# Redesigning a nanobody against a DUF6174 protein

Our target is a DUF6174 domain-containing protein from Cellvibrionaceae.

Target sequence: MKWIIYILLIFPLFTYADDLESNWKSWQSKDITTYKYNLITGAGPFGYSRYKVKVVDGVCKAKTKYIFRRTPWFWKKTSCENIMFADLYMAIRQQIEAGVHSMDITYDQKYNFVSSFSVVPDTKEEDTDWYFKVTDFKNE

Starting nanobody, numbered sequentially along the chain: EVQLQASGGGLVQAGGSLRLSCAASRSNLRFYSVGWYRQAPGKQRELVASINIFGNTNYPDSVKGRFAISRDNAENTVYLQMNSLKPEDTAVYYCNTGSRSPSGFWGQGTQVTVSS

Predicted starting complex, target first:
Amino acid sequence: MKWIIYILLIFPLFTYADDLESNWKSWQSKDITTYKYNLITGAGPFGYSRYKVKVVDGVCKAKTKYIFRRTPWFWKKTSCENIMFADLYMAIRQQIEAGVHSMDITYDQKYNFVSSFSVVPDTKEEDTDWYFKVTDFKNE
Amino acid sequence: EVQLQASGGGLVQAGGSLRLSCAASRSNLRFYSVGWYRQAPGKQRELVASINIFGNTNYPDSVKGRFAISRDNAENTVYLQMNSLKPEDTAVYYCNTGSRSPSGFWGQGTQVTVSS
Repeated sequence: MKWIIYILLIFPLFTYADDLESNWKSWQSKDITTYKYNLITGAGPFGYSRYKVKVVDGVCKAKTKYIFRRTPWFWKKTSCENIMFADLYMAIRQQIEAGVHSMDITYDQKYNFVSSFSVVPDTKEEDTDWYFKVTDFKNE
Repeated sequence: EVQLQASGGGLVQAGGSLRLSCAASRSNLRFYSVGWYRQAPGKQRELVASINIFGNTNYPDSVKGRFAISRDNAENTVYLQMNSLKPEDTAVYYCNTGSRSPSGFWGQGTQVTVSS
């Protein structure tokens, strides 16, 4: 008895988009409006920025400092633009849509926000790599 | 699909300056990493500046210290300030999001010509 095999359908076993949307919906469903966290951001192998982010009843305040080798640093106020979880989620969605070479996404196991992300857009252009990491999340 | 438009090119003498603009009409550019690329006749397209969503920037050695990329998210625009221009900087300049992958979206190019 002969079986006709037409096409092996290759389903992405690990779709970043599906995992991202599921975790994002889980975070939103918790309706947490008062919390704080630290954020580390960087591009390539050099300096990085640290943020302290505090959200109270949905209102965000943040401060930042840049870390580069021997520089003494102090905190300064900054806009919350692009460092809130909703912004980070949107940025990751857009990397997925762009079809970058590779990325790595980790989710907080209790709260489901993205706890770390790194991206290699193109292996020939290391200067386009970037990352962030969320640490010290507290639901207060 | 992000559609970007590069503008601000022109003819300038060596040692001069130009500012290029990269605007998006249908997408909120603040959620994208943006790169400026250039391509001279007979050469491969090369990255000359990049900026991520956090404002972190990178430059190759050939332009470091002379070029500065910036973003203004309120204007939905990314800029390339080019100073101390050299004839070797003559190229068509492009802006793009994401990566250099074949599926990447290219902005329209703008010609920069640096005369000696």

Every structure and every effect we discuss is a computer prediction rather than a measurement.

## S33D/S103G

We begin in CDR1, where binder S33 hydrogen-bonds to target W130, and CDR3, where S103 has no steady contact. In the S33D/S103G mutant, the predicted hold on the target is far weaker, and no reliable pose emerges. Aspartate may be unwelcome beside the tryptophan, but we cannot separate the two mutations. The starting design remains our baseline.

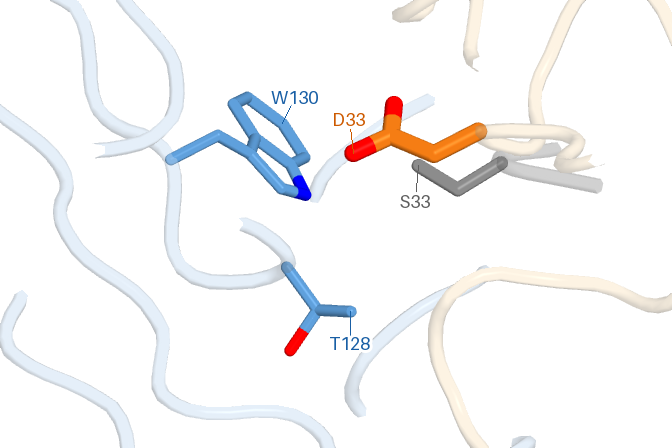
S33D near target T128 and W130, with the old side chain gray, the new one orange and target residues blue. Dashes in these pictures mark polar contacts in a single prediction; the discussion ignores those that don't recur across predictions.

## S50L/N56F

In CDR2, binder S50 hydrogen-bonds to the backbone of target D127, while N56 rests against target G42 and A43. Swap in S50L/N56F and we get a much weaker predicted binder, with no dependable pose. Leucine cannot make serine's side-chain bond, and phenylalanine may be too bulky. We keep neither.

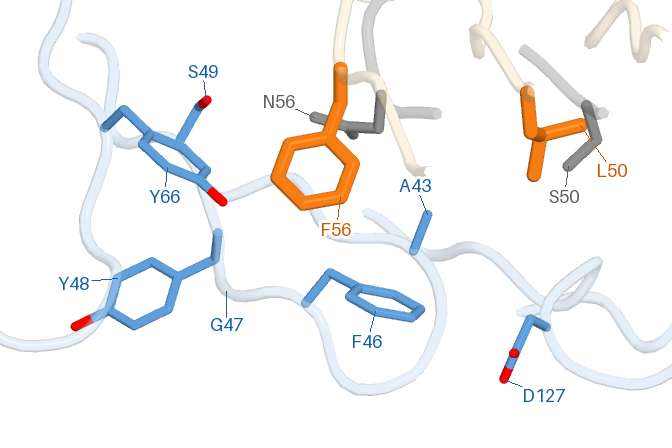
S50L/N56F with target residues including A43, F46, S49 and D127.

## F54L

Binder F54, also in CDR2, nestles among target T41, I83, L88, W130 and F132. For F54L, predicted binding is far lower, and the model cannot place the binder confidently. Leucine is still hydrophobic, so this pocket probably needs the size and flat shape of a ring. Phenylalanine stays.

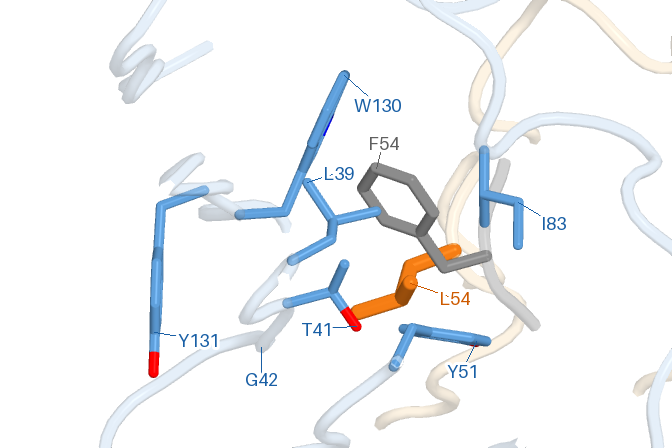
F54L laid onto the baseline pose, near target residues including T41, I83 and W130.

## N58D/S99T

Binder N58 in CDR2 lies against target D127 and bonds to its backbone, while S99 in CDR3 bonds to the backbone of target P121. Our calculations indicate that N58D/S99T strongly disfavors complex formation, leaving no trustworthy pose. Repulsion between two aspartates is plausible, though threonine could also be responsible. We discard both.

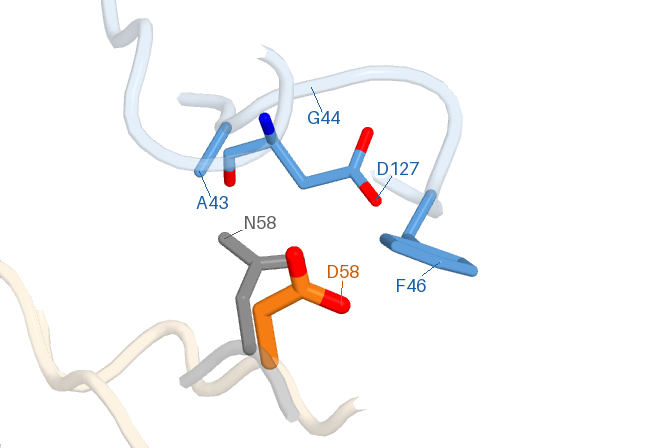
N58D beside target A43, G44, F46 and D127.

## N58T/R100Y

Now we change N58 together with CDR3's R100, which forms a salt bridge with target D122. The N58T/R100Y mutant's predicted engagement remains about steady. T58 keeps the D127 backbone bond and adds packing on target A43 and F46, while Y100 only grazes the target. The salt bridge seems dispensable, unless gains elsewhere mask its loss. The baseline stands.

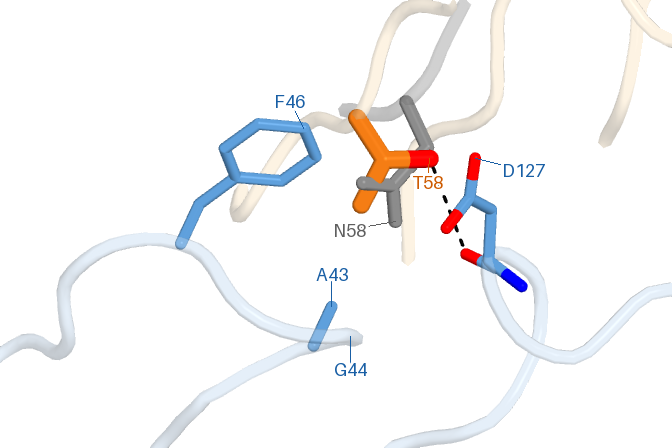
N58T beside target A43, G44, F46 and D127.

## F31Y/P102R

Binder F31 in CDR1 lies along a target helix, touching D87, M90 and Q94; P102 in CDR3 has no steady partner. After F31Y/P102R, the binder shows a predicted gain in affinity, and becomes our baseline.

Y31 retains the packing, adds target A91, and bonds to D87 and, through its backbone, Q95. R102 bonds to the backbone of target G99 and P121, and neighboring binder S101 now bonds to target D122. Tyrosine's hydroxyl plausibly suits a helix carrying an acid, but either mutation could supply the gain.

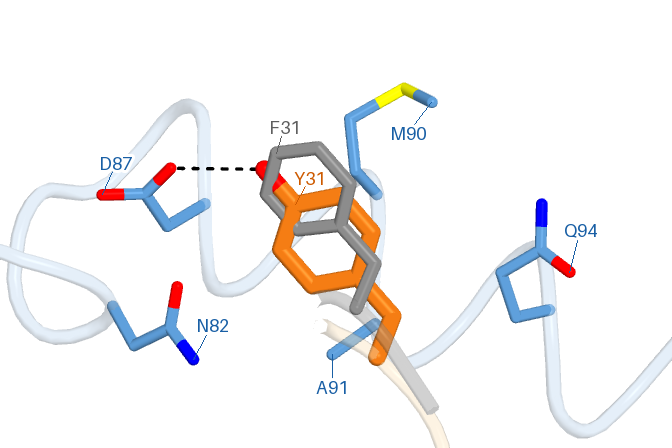
F31Y with target N82, D87, M90, A91 and Q94.

## S101T

What about that bond from binder S101 to target D122? In the S101T mutant, the predicted hold is essentially unchanged. Threonine finds no steady contact, and binder R102 loses its bond to target P121, so these bonds probably contribute little. We keep serine.

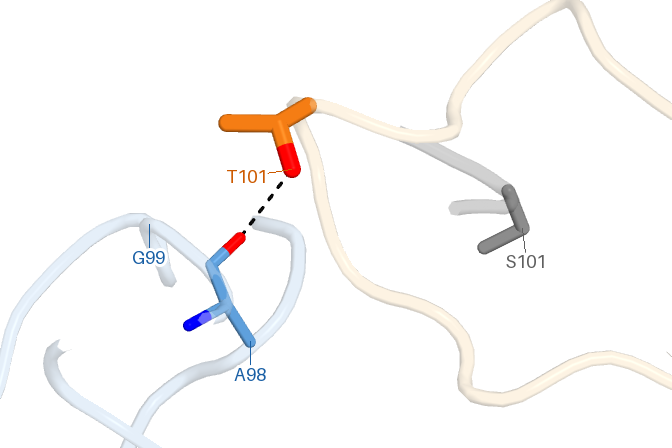
S101T near target A98 and G99, with the old binder laid onto the new pose.

## Y32F

Binder Y32 in CDR1 currently just brushes target Q94 and A98. Swap in Y32F and we have a stronger predicted binder, which we carry forward. The ring now packs against target Q94, Q95 and A98, and binder S33 gains contact with target T128. Shedding a hydroxyl that has no evident partner may let the side chain settle closer to the helix.

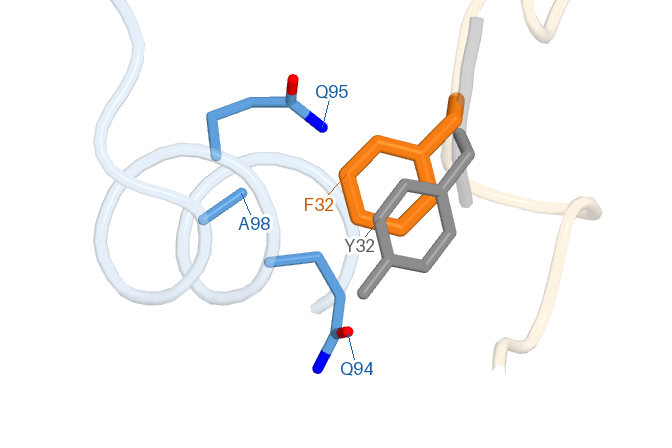
Y32F beside target Q94, Q95 and A98.

## R30Y

Binder R30 in CDR1 forms salt bridges with target E81 and D87 and hydrogen bonds with N82. For R30Y, predicted binding is far lower, with no credible pose. This acidic patch probably needs the positive charge that tyrosine lacks, so arginine stays.

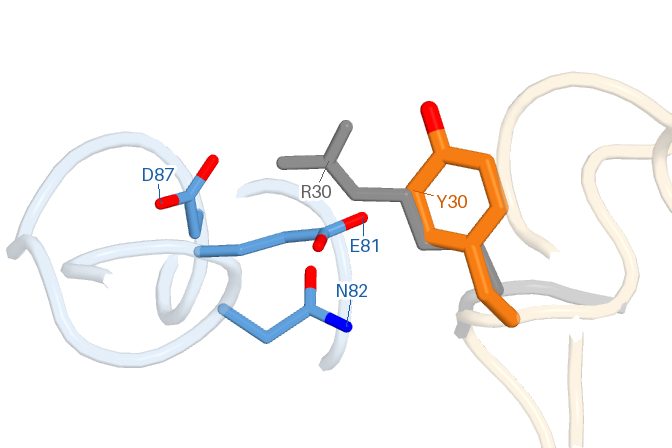
R30Y near target E81, N82 and D87.

## L29I

Next door, binder L29 makes no steady target contact. Our calculations indicate that L29I is roughly neutral toward complex formation. Isoleucine also stays off the target, as we might expect of so similar a side chain, although binder F32 loses touch with target A98. The baseline is unchanged.

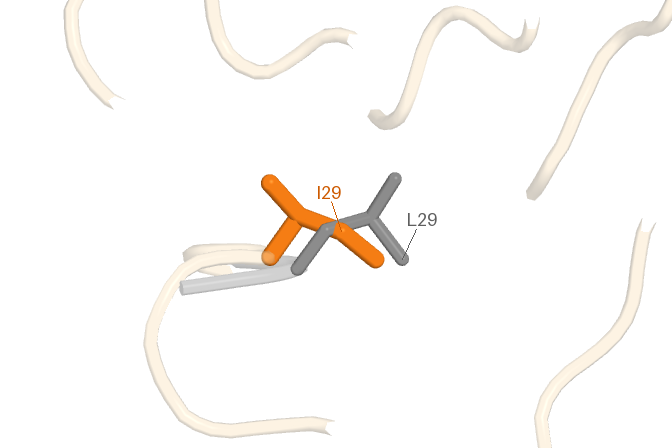
L29I, with no target residue close enough to draw.

## S50R/I53E

Back in CDR2, binder S50 bonds to the target's D127 backbone, while I53 packs against target W130 and bonds through its backbone to N82. The S50R/I53E mutant's predicted engagement fades sharply, and no convincing pose remains. Arginine, like leucine earlier, may crowd position 50, while glutamate puts charge against an aromatic surface. Either could explain the loss, and we drop both.

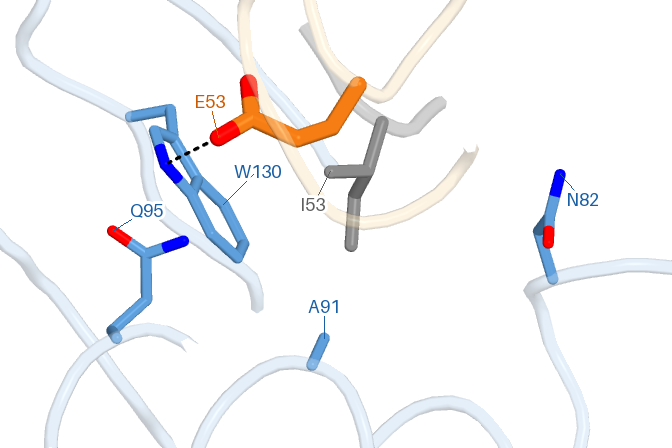
I53E with target N82, A91, Q95 and W130.

## N28S/G98P

Binder N28 in CDR1 has no steady contact, and G98 at the base of CDR3 only skims target P121, D122 and T128. After N28S/G98P, predicted affinity rises above the baseline, and we adopt both mutations.

S28 stays off the target, while P98 packs against target P121 and T128. Binder Y31 gains target N82, though binder S33 gives up T128. Proline may fill a gap and stiffen the loop, but it is not tested alone.

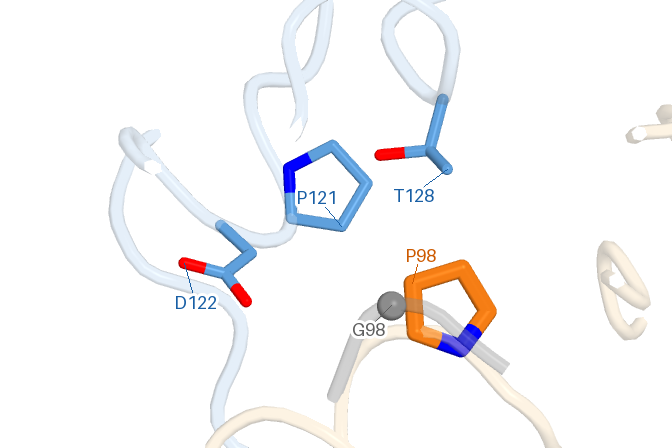
G98P beside target P121, D122 and T128.

## L29I/F32M/R102S

Here binder L29 has no steady contact, F32 touches target Q94, and R102 bonds to the target's G99 backbone while lying against H101 and D122. In the L29I/F32M/R102S mutant, the predicted hold is stronger, giving us a new baseline.

I29 remains out of contact, M32 keeps Q94, and S102 retains only D122. The contacts don't explain this gain. L29I was neutral earlier, which hints at the other mutations without singling out either.

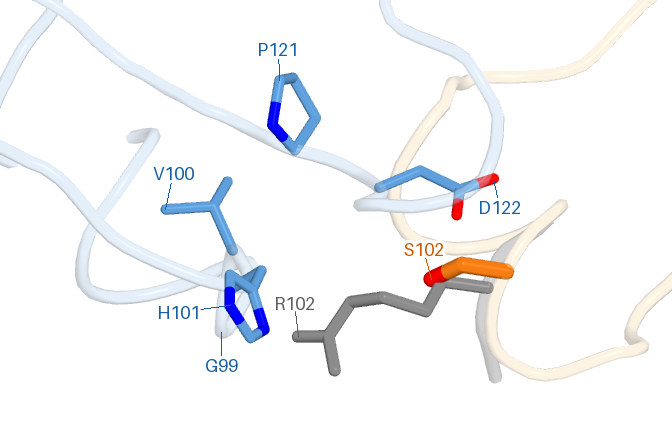
R102S near target G99, V100, H101, P121 and D122.

## S33R/N52F

Binder S33 and N52 both meet target W130, one by a hydrogen bond and the other by packing. Swap in S33R/N52F and the predicted binder ends up much weaker, so we keep the baseline.

R33 forms a salt bridge with target E125, and F52 packs on target A43, T128 and W130. But the pose shifts, the W130 hydrogen bond disappears, and binder Y31 and M32 lose helix contacts. The added bulk probably pushes the nanobody out of position.

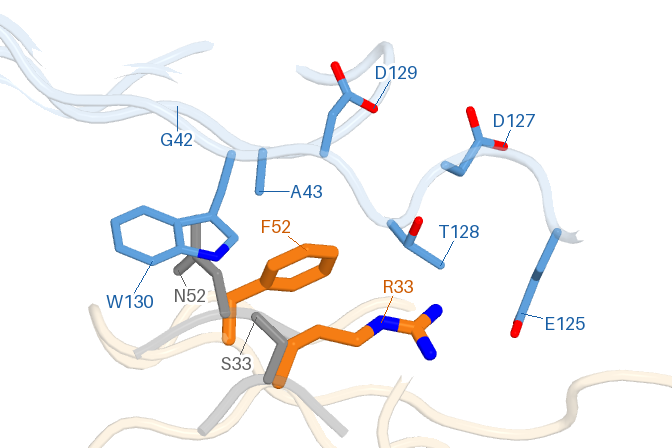
S33R/N52F with target residues including A43, E125, T128 and W130.

## R30Y on the current baseline

Binder R30 now bonds to target N82 and forms a salt bridge with D87. For R30Y in this setting, predicted binding is again far lower. This time we get a pose: tyrosine rests on target E81 and N82 and keeps the backbone bond, but the salt bridge and the other N82 bond vanish. Packing apparently cannot replace them, and we retain arginine.

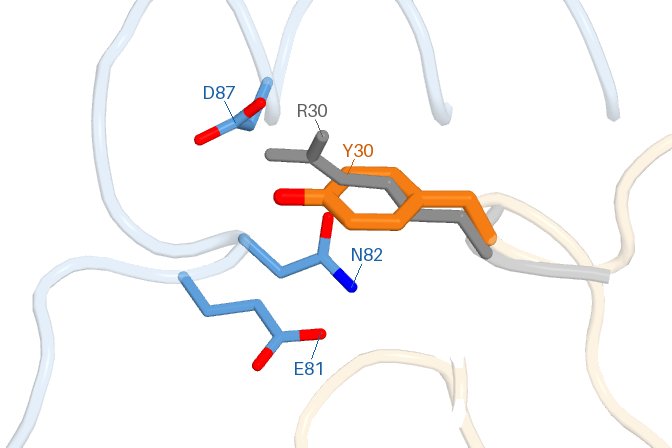
R30Y beside target E81, N82 and D87.

## Y31R/P98L

Binder Y31 packs from target N82 to Q94 and bonds to D87 and Q95, while P98 touches target P121 and T128. Our calculations indicate that Y31R/P98L strongly disfavors complex formation, so neither is kept.

R31 gains a salt bridge with D87 but loses N82 and Q95. L98 keeps proline's partners, yet binder framework residue L47 loses target D127 and T128. The tyrosine ring, proline's rigidity, or both may be missed.

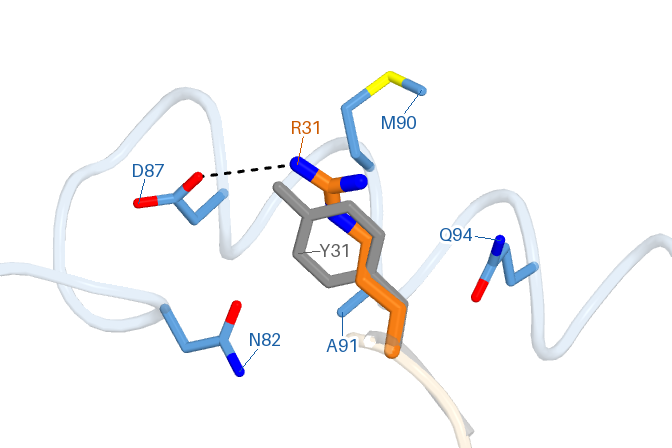
Y31R with target N82, D87, M90, A91 and Q94.

## F54Y/Y59R

Binder F54 fills its hydrophobic pocket, while Y59 in CDR2 hardly reaches target D127. The F54Y/Y59R mutant's predicted engagement drops steeply, and the baseline stands.

Y54 bonds to the target's N82 backbone but loses L88, and R59 merely grazes target F46. A hydroxyl may unseat the ring, although we cannot exclude an effect of arginine.

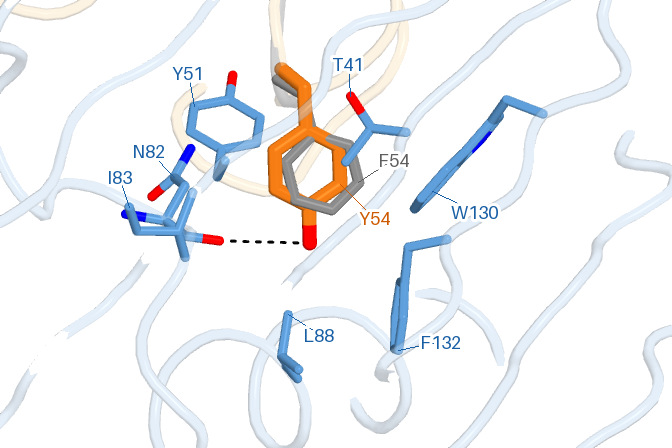
F54Y among target residues including T41, N82, I83, L88, W130 and F132.

## T57V

Binder T57 in CDR2 has only marginal contact with target A43. After T57V, predicted affinity is on a par with the baseline. Valine has no steady contact, suggesting that threonine's hydroxyl matters little here. We keep threonine.

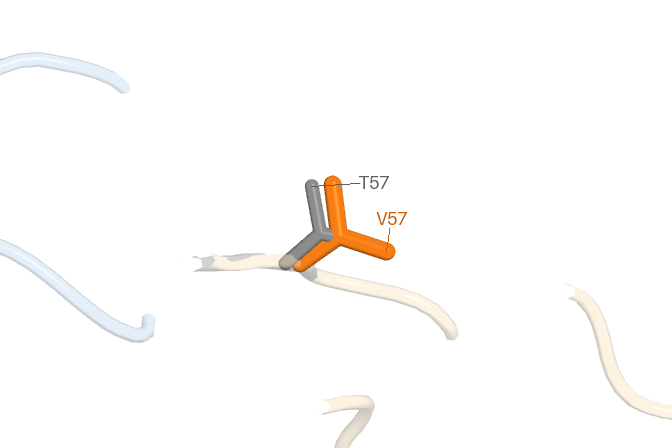
T57V, with no target residue close enough to draw.

## What this target wants

Our best design carries N28S/L29I/F31Y/Y32M/G98P/P102S. It has a confidently modelled interface and is predicted to bind far better than the starting nanobody.

Final sequence: EVQLQASGGGLVQAGGSLRLSCAASRSSIRYMSVGWYRQAPGKQRELVASINIFGNTNYPDSVKGRFAISRDNAENTVYLQMNSLKPEDTAVYYCNTPSRSSSGFWGQGTQVTVSS

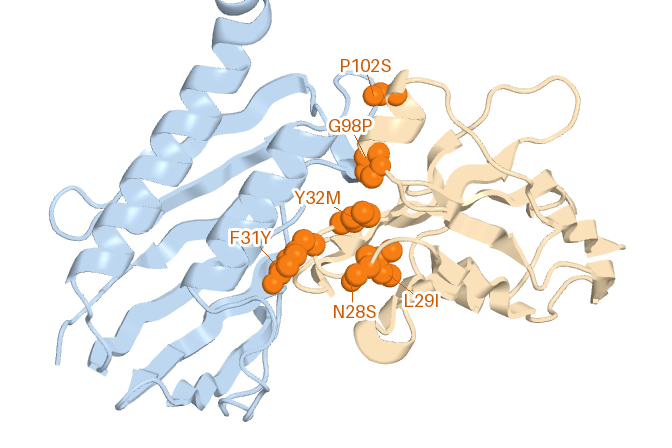
The final complex, with the target pale blue, the binder pale orange and side chains that differ from the start as orange spheres.

The clearest preferences in the predictions are arginine at binder position 30, facing target N82 and D87, and phenylalanine at 54, in the pocket around target I83, L88, W130 and F132. Along the target helix, they favor a nonpolar side chain at 32 and, on evidence from paired mutations, tyrosine at 31.

The favored designs also keep small polar residues at 33, 50 and 52 and isoleucine at 53, around target D127 and W130, with proline at 98 against target P121 and T128. Binder L47, N56 and N58 complete that side of the interface. Positions 29, 57 and 101 tolerate conservative changes.

The predictions argue against removing the charge at 30 or shrinking the ring at 54. More tentatively, they disfavor bulk or charge near target W130 and an acid facing D127. A new salt bridge appears to be a poor trade when the surrounding fit is lost.